# Reading an antibody interface with SdhE, mutation by mutation

A proline sits between two aspartates near the start of a helix in SdhE, the FAD assembly factor of Gammaproteobacteria. Its small nonpolar ring, flanked by negative charges, marks the site considered here. The binder was an antibody Fv, made of a heavy-chain variable domain (VH) and a light-chain variable domain (VL).

Target sequence: MAEADRLRWRCRRGMRELDELLIPFYDNRYAGLDQGERLAFERLLEYADQVLLEVLMERMSPSDPDIAHVVAEIRRTVVPAT

Starting design: VH: QVQLVQSGAEVKKPGASVKVSCKASGYTFTSYAINWVRQAPGQGLEWMGWITIRYGTTNYAQKVQGRVTMTADTSTSTAYMDLRSLRSDDTAVYYCARGPGWGGSVILDVWGQGTTVTVSS VL: DIVMTQTPLSLSVTPGQPASISCKSSQSLLDFNGINNLYWYLQKPGQPPQLLIYKASNRASGVPDRFSGSGSGTDFTLKISRVEAEDVGIYYCMQSLFVPLTFGQGTKVEIK

Backbone model:
Amino acid sequence: MAEADRLRWRCRRGMRELDELLIPFYDNRYAGLDQGERLAFERLLEYADQVLLEVLMERMSPSDPDIAHVVAEIRRTVVPAT
Amino acid sequence: QVQLVQSGAEVKKPGASVKVSCKASGYTFTSYAINWVRQAPGQGLEWMGWITIRYGTTNYAQKVQGRVTMTADTSTSTAYMDLRSLRSDDTAVYYCARGPGWGGSVILDVWGQGTTVTVSS
Amino acid sequence: DIVMTQTPLSLSVTPGQPASISCKSSQSLLDFNGINNLYWYLQKPGQPPQLLIYKASNRASGVPDRFSGSGSGTDFTLKISRVEAEDVGIYYCMQSLFVPLTFGQGTKVEIK
């Protein structure tokens, strides 16, 4: 549980746009991810906040396909389809 | 031994489509992405996109967005690249290349032999 | 897109002499983890590209120790300490920080 608490804390970036994507995704989907998805999510959280925002807003695409997959999953979970 | 074996050369007319195959062996196909890279005659290398085999997630280069579809069949360990509405400037050798893989970050580490696609009127 | 610029575009080398190839990127390839997302490939005549150096300075398996990569950020160098006949071909740098993955123009290495 301590590792899960630390990971949730890493999702809170202090930027509203990021927090509204990362925290709900973690709370609702992380437990259902496979090991590769979890590792990719952890690597995604290593991005600096401005880069992370550009990636999650789809203004930049990561070169790591597993990270790119997790970004797509985050957006599908918390950004309403139009 | 890790190997990517591609389908044979194709000659096409403008407006047609081509589907290139890339059969993987010697490794766990679902643990790696497959990238597609092309090389026009006498020119450098141009990345076209990738597919994650496990998840089916794709990313396409903007220049071919809307004309390319990348797929995979895990039962045959084969990736495919379908390029539509061919133009003469699509004449190139098309390569598939592996990576990155599960737990690893080395990209384009193993390449197929290449498939020559010639588009001429 | 990250633009990769190689110099020289062509290099004619006496066997046994050193060779050096420069690759410059339009933006830093150093990621948050301190990794330079820069790769070197060799395409021998009639062959697909083959990986030489990954992450700026790591030799791929089976690559002789006469090949070395160095540099960080935007400036990278591939060195061949003693060029051999089997080293003939076109050398490419590639960035893997963001899509689209982009290559340098290539450096043709020939033996005179």

The structures and binding outcomes below are all computational predictions, and none has been measured. Each trial was compared with the reference, meaning the best design up to that point. Residues are numbered sequentially along each chain, without a standard antibody scheme.

## The CDR loops of VH and VL

Trial 1, VH I107S + VL F98D, was predicted to impair binding. It replaced two hydrophobic side chains, in CDR-H3 and CDR-L3, with a small polar one and an acid. Lost nonpolar surface is a possible cause, but neither the starting design nor this variant could be placed reliably on SdhE, so there were no contacts to compare.

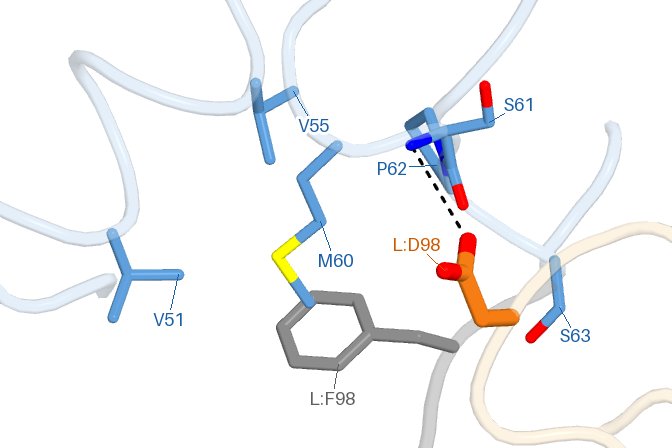
VL F98D is shown with the old side chain in gray, the new one in orange and SdhE residues, including Val51, Met60 and Pro62, in blue. Throughout, dashed lines are the polar contacts of just the one model drawn; a bond that most other predictions lack is treated as absent in the text.

In trial 2, VH A33F + VL F98V was expected to hurt. CDR-H1 gained an aromatic ring in place of a methyl group, while CDR-L3 gave up its ring for a short, branched side chain. With two mutations and no dependable model of the complex, the blame could not be assigned.

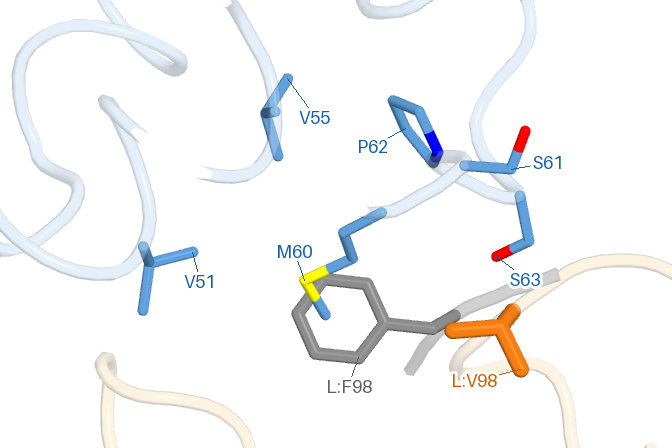
VL F98V appears with SdhE Val51, Val55 and the stretch from Met60 to Ser63.

Trial 3 made one change in CDR-H3, VH G101N, and it was predicted to be deleterious. Glycine permits backbone angles that most residues adopt less easily, so asparagine may have altered the loop's preferred shape. The binding geometry remained too uncertain to check this.

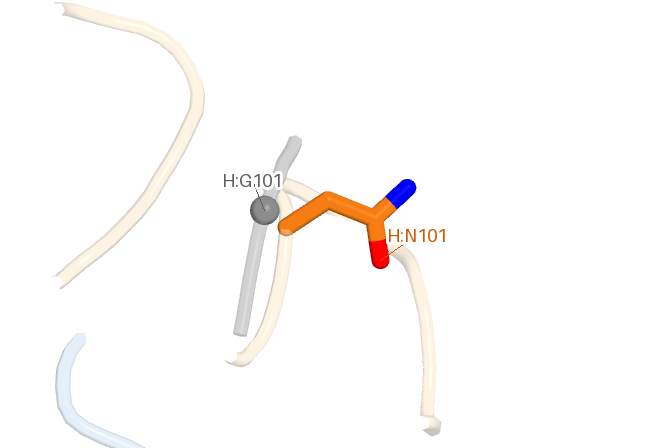
VH G101N is shown alone, with no SdhE residue close enough to be drawn.

VH T52I + VL F98L, in trial 4, was predicted to impair binding. Isoleucine kept threonine's branching in CDR-H2 but dropped its hydroxyl, and leucine kept the CDR-L3 position hydrophobic without a flat ring. No trustworthy contacts were available to show which difference mattered.

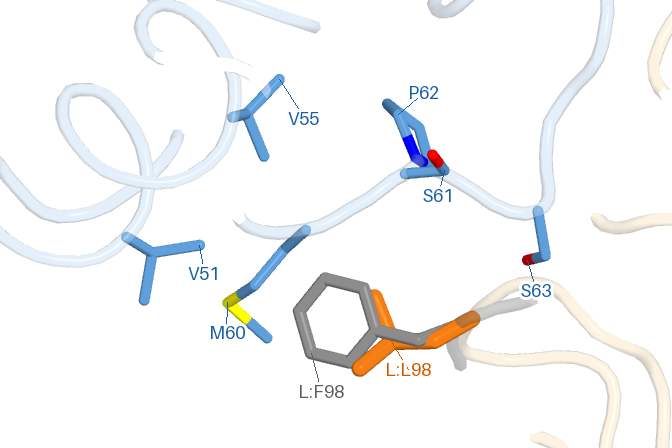
VL F98L is drawn with SdhE residues including Val51, Val55, Met60 and Pro62.

Trial 5, VH A33E, was also expected to hurt. Glutamate is longer than alanine and costly to bury without a partner for its charge. Either property might have been responsible, although the antibody still had no settled position on the target.

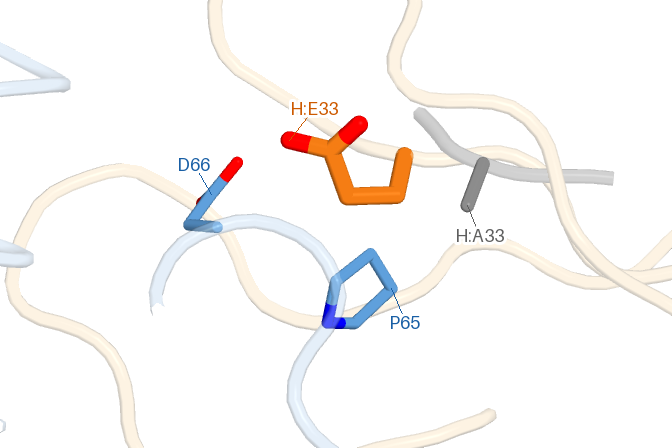
VH A33E is shown with SdhE Pro65 and Asp66.

## CDR-H2 and the surrounding aromatics

Trial 6 combined VH Y55R + VL F32K and was predicted to be deleterious. Rings in CDR-H2 and CDR-L1 both became long, flexible, positively charged chains. Such residues can pair with acids, of which SdhE has many, but no convincing complex emerged.

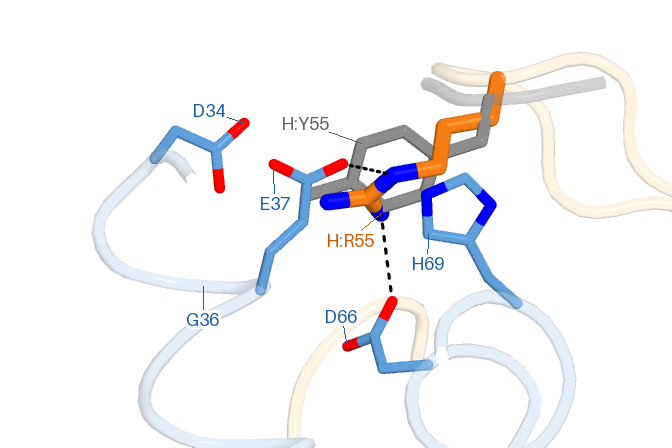
VH Y55R appears with SdhE Asp34, Glu37, Asp66 and His69.

In trial 7, VH Y55I was predicted to impair binding. Isoleucine preserved hydrophobic character while removing tyrosine's ring and hydroxyl. This suggested that nonpolar bulk alone was insufficient here, an inference made without reliable contacts.

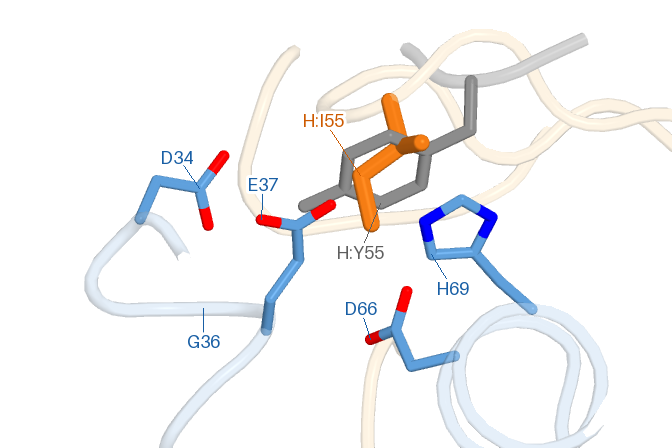
VH Y55I is drawn with SdhE Asp34, Glu37, Asp66 and His69.

VH W50H + VH W102S, in trial 8, was predicted to be neutral and was not carried forward. Tryptophans in CDR-H2 and CDR-H3 both became smaller and more polar. The two changes may each have mattered little, or they may have cancelled, and the uncertain geometry could not distinguish these readings.

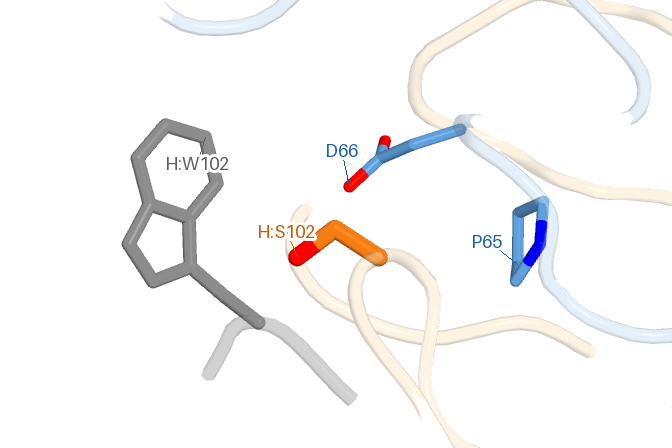
VH W102S is shown with SdhE Pro65 and Asp66, with the old binder laid onto the new pose.

Trial 9, VH A33I + VL F32Y, was expected to hurt. It enlarged the CDR-H1 alanine and added a hydroxyl to the CDR-L1 ring, again without a well-defined complex. Phenylalanine, glutamate and isoleucine at VH position 33 had now all appeared in poorer designs. That fitted a preference for a small residue, though only glutamate had been tested alone.

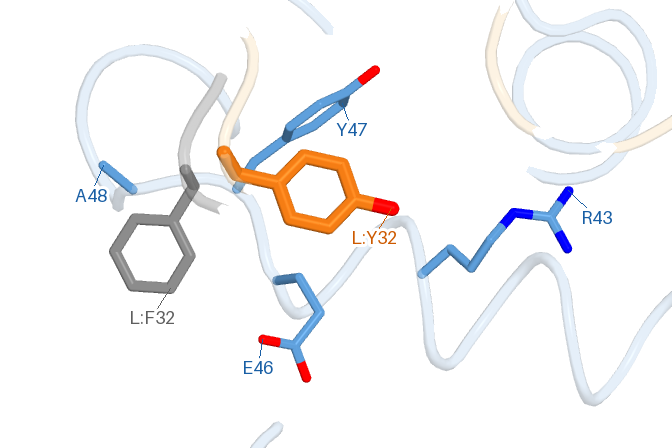
VL F32Y appears with SdhE Arg43, Glu46, Tyr47 and Ala48.

Trial 10 tested VH Y55R by itself, and the mutation was predicted to be deleterious. Arginine was thus a poorer choice than tyrosine even without the accompanying lysine of trial 6. There were still no dependable contacts to explain why.

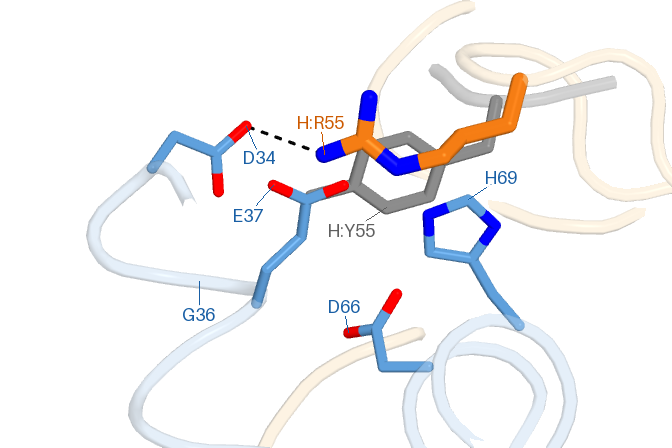
The single mutation VH Y55R is drawn with SdhE Asp34, Gly36, Glu37, Asp66 and His69.

In trial 11, VH Y55T + VH N59Y was predicted to impair binding. CDR-H2 lost a tyrosine at one position and gained one at another, and its placement on SdhE stayed unresolved. The result agreed with a preference for VH Tyr55, but the added ring could also have contributed. The starting design remained the reference.

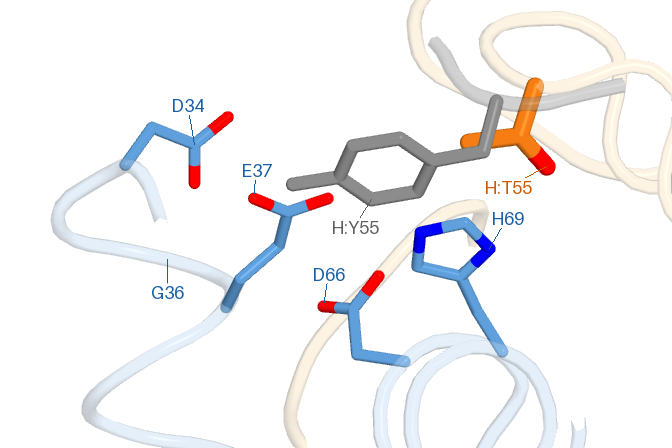
VH Y55T is shown with SdhE Asp34, Glu37, Asp66 and His69.

## Along CDR-L3

Trial 12, VL V99L, was predicted to improve binding and became the reference. For the first time, the antibody took up a well-defined position on SdhE. VL Leu99 lay against target Ser61 and Ser63, and its backbone formed a hydrogen bond with the backbone of Ser61.

Valine has the same backbone groups, so the side chain's effect on that bond was presumably indirect. Leucine reaches farther and branches one carbon farther from the main chain, which may have let CDR-L3 fit more closely against the target loop.

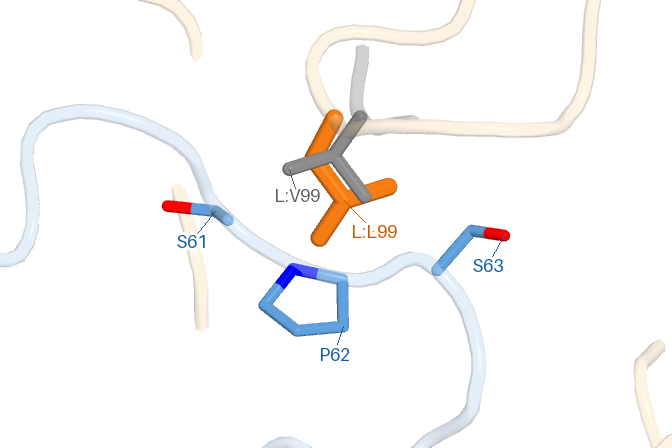
VL V99L appears with SdhE Ser61, Pro62 and Ser63.

VL S96V, in trial 13, was predicted to be neutral, and the reference kept its serine. Both residues made a backbone hydrogen bond to target Ser63. A main-chain interaction can survive a change of side chain, which probably explains why trading a hydroxyl for a small hydrophobic branch made so little difference.

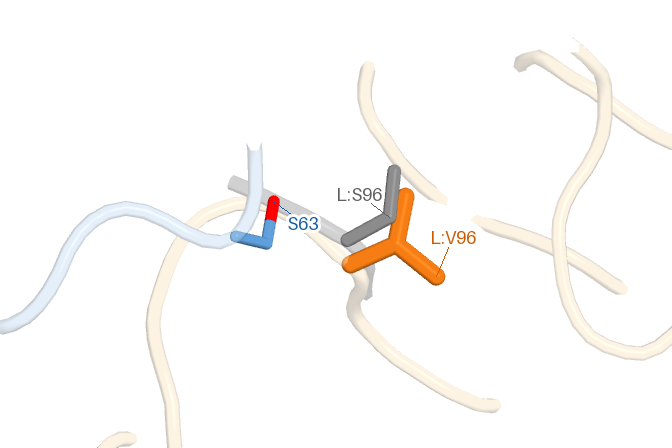
VL S96V is drawn with SdhE Ser63.

## CDR-H3 and its neighboring loops

Trial 14, VH W102D, was expected to help, and it joined VL Leu99 in the reference. The tryptophan had only grazed target Asp66, and the aspartate made no persistent contact with SdhE, so direct contacts did not explain the gain. Perhaps a small, water-friendly side chain suited this position better than a large ring with little to rest on.

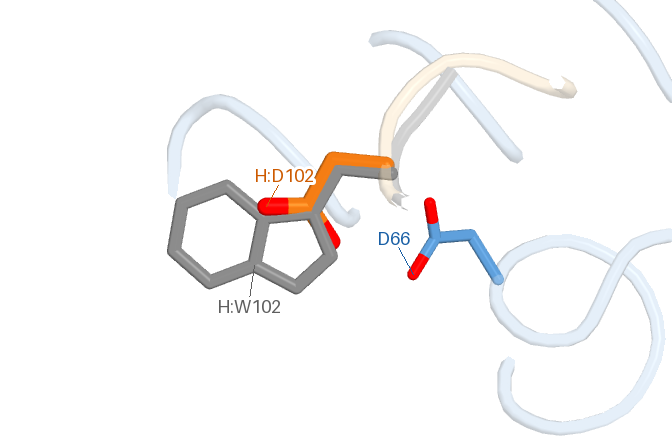
VH W102D is shown with SdhE Asp66.

In trial 15, VL F32I + VL F98I was predicted to be strongly deleterious. In the reference, VL Phe32 rested against target Glu46 and Tyr47, while VL Phe98 covered target Met60 and Pro62. With isoleucine at both positions, the antibody could no longer be placed reliably.

Flat aromatic faces pack well against methionine, proline and other rings, and a shorter, branched side chain may not have reproduced that fit. The trial did not reveal whether one phenylalanine mattered more. Both were retained.

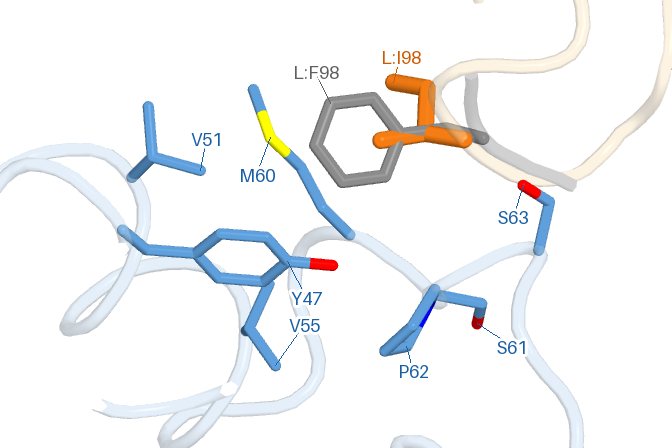
VL F98I appears with SdhE residues including Tyr47, Val51, Met60 and Pro62.

Trial 16, VH G99M + VL S96D, was predicted to be strongly beneficial, and both mutations entered the reference. VH Gly99 had made no lasting contact, whereas the methionine reached target Pro65, the proline between the two aspartates. VL Asp96 kept the backbone hydrogen bond to target Ser63 that serine and valine had also made.

The antibody shifted on the target as well. VH Ala33 came against Pro65 as VH Pro100 left it, and VH Trp50 gained contact with target Asp64. VH Tyr55 gave up its packing and hydrogen bond with target Asp66 and bonded to target Asp34 instead. A flexible, nonpolar methionine fitting around the proline ring is a plausible explanation for the gain, but neither mutation was tested alone, so the credit belongs to the pair.

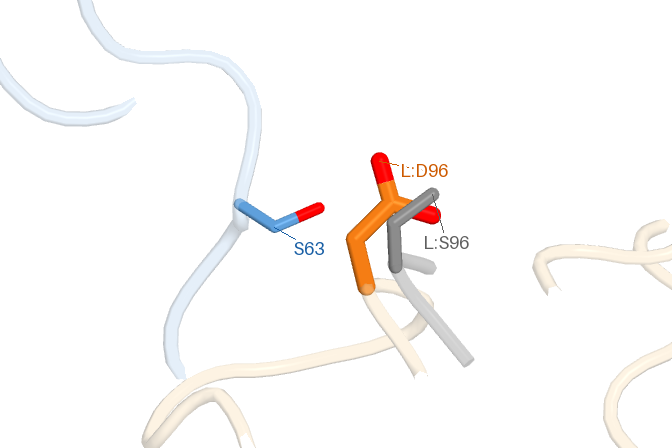
VL S96D is drawn with SdhE Ser63.

Trial 17, VH Y55R + VH D102N, was predicted to impair binding severely. VH Tyr55 had lain against target Asp34, Glu37 and His69, with hydrogen bonds to Asp34 and the backbone of Glu37. Arginine formed salt bridges with both acids and still touched Glu37 and His69. At VH position 102, a backbone hydrogen bond to target Arg43, present in the current reference, gave way to one with target Asp66.

Elsewhere, VH Ala33 lost its contact with target Pro65, VH Trp50 parted from target Asp64, and VH Thr57 lost its hydrogen bond to target His69. Surface salt bridges often yield little because both charges must shed water, and here they apparently failed to offset the wider disruption. Arginine had also fared poorly alone in trial 10, but the size of this setback cannot be attributed to it alone.

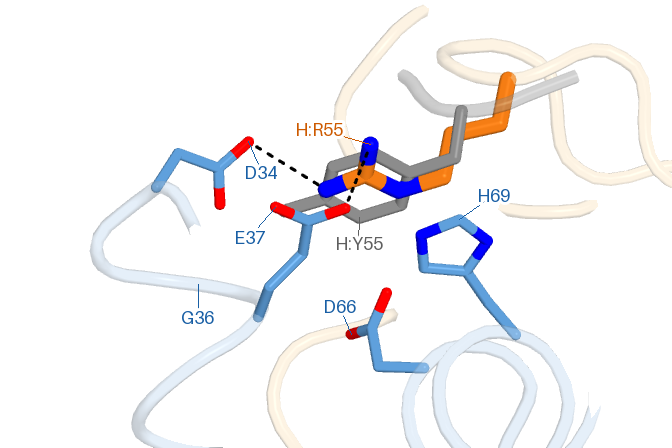
VH Y55R is shown with SdhE Asp34, Gly36, Glu37, Asp66 and His69.

## The whole interface

The best design came from trial 16 and carried VH G99M + VH W102D + VL S96D + VL V99L. It was predicted to bind far better than the starting design, with a confidently modelled interface.

Final design: VH: QVQLVQSGAEVKKPGASVKVSCKASGYTFTSYAINWVRQAPGQGLEWMGWITIRYGTTNYAQKVQGRVTMTADTSTSTAYMDLRSLRSDDTAVYYCARMPGDGGSVILDVWGQGTTVTVSS VL: DIVMTQTPLSLSVTPGQPASISCKSSQSLLDFNGINNLYWYLQKPGQPPQLLIYKASNRASGVPDRFSGSGSGTDFTLKISRVEAEDVGIYYCMQDLFLPLTFGQGTKVEIK

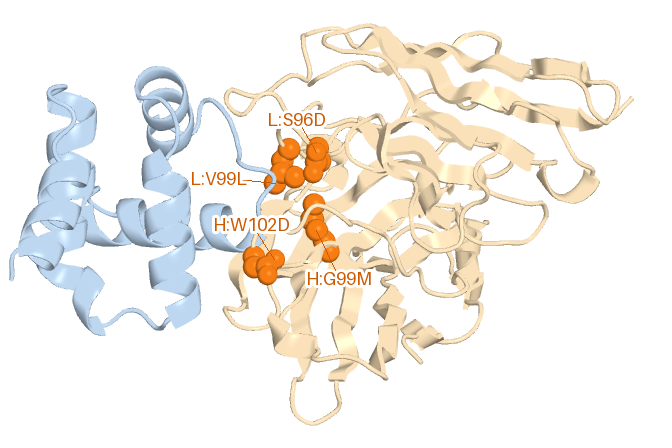
The final complex is shown with SdhE in pale blue, the antibody in pale orange and the side chains that differ from the start as orange spheres.

The predictions favor a binder that surrounds SdhE Pro65 with largely nonpolar surface. Here that came from the small VH Ala33, the broad ring of VH Trp50, VH Thr52 and the flexible VH Met99. Nearby, they favor glycine at VH 101, whose backbone bonded to that of target Asp66, and aspartate over tryptophan at VH 102. Facing target Asp34, Glu37 and His69, they favor tyrosine at VH 55, which supplied both packing and hydrogen bonds, with VH Thr57 also bonding to His69.

On the light chain, the predictions favor leucine at VL 99, lying along target Ser61 to Ser63. They also favor keeping the phenylalanine pair, with VL Phe98 against target Met60 and VL Phe32 against target Ala48 and Val51 in the final complex. VL 96 appeared more permissive, keeping its backbone bond to target Ser63 as serine, valine or aspartate.

The modelled results argue against enlarging VH Ala33, replacing VH Gly101 with asparagine, or removing both light-chain rings. They also argue against trading VH Tyr55 for an aliphatic residue or for arginine, however inviting the neighboring acids look.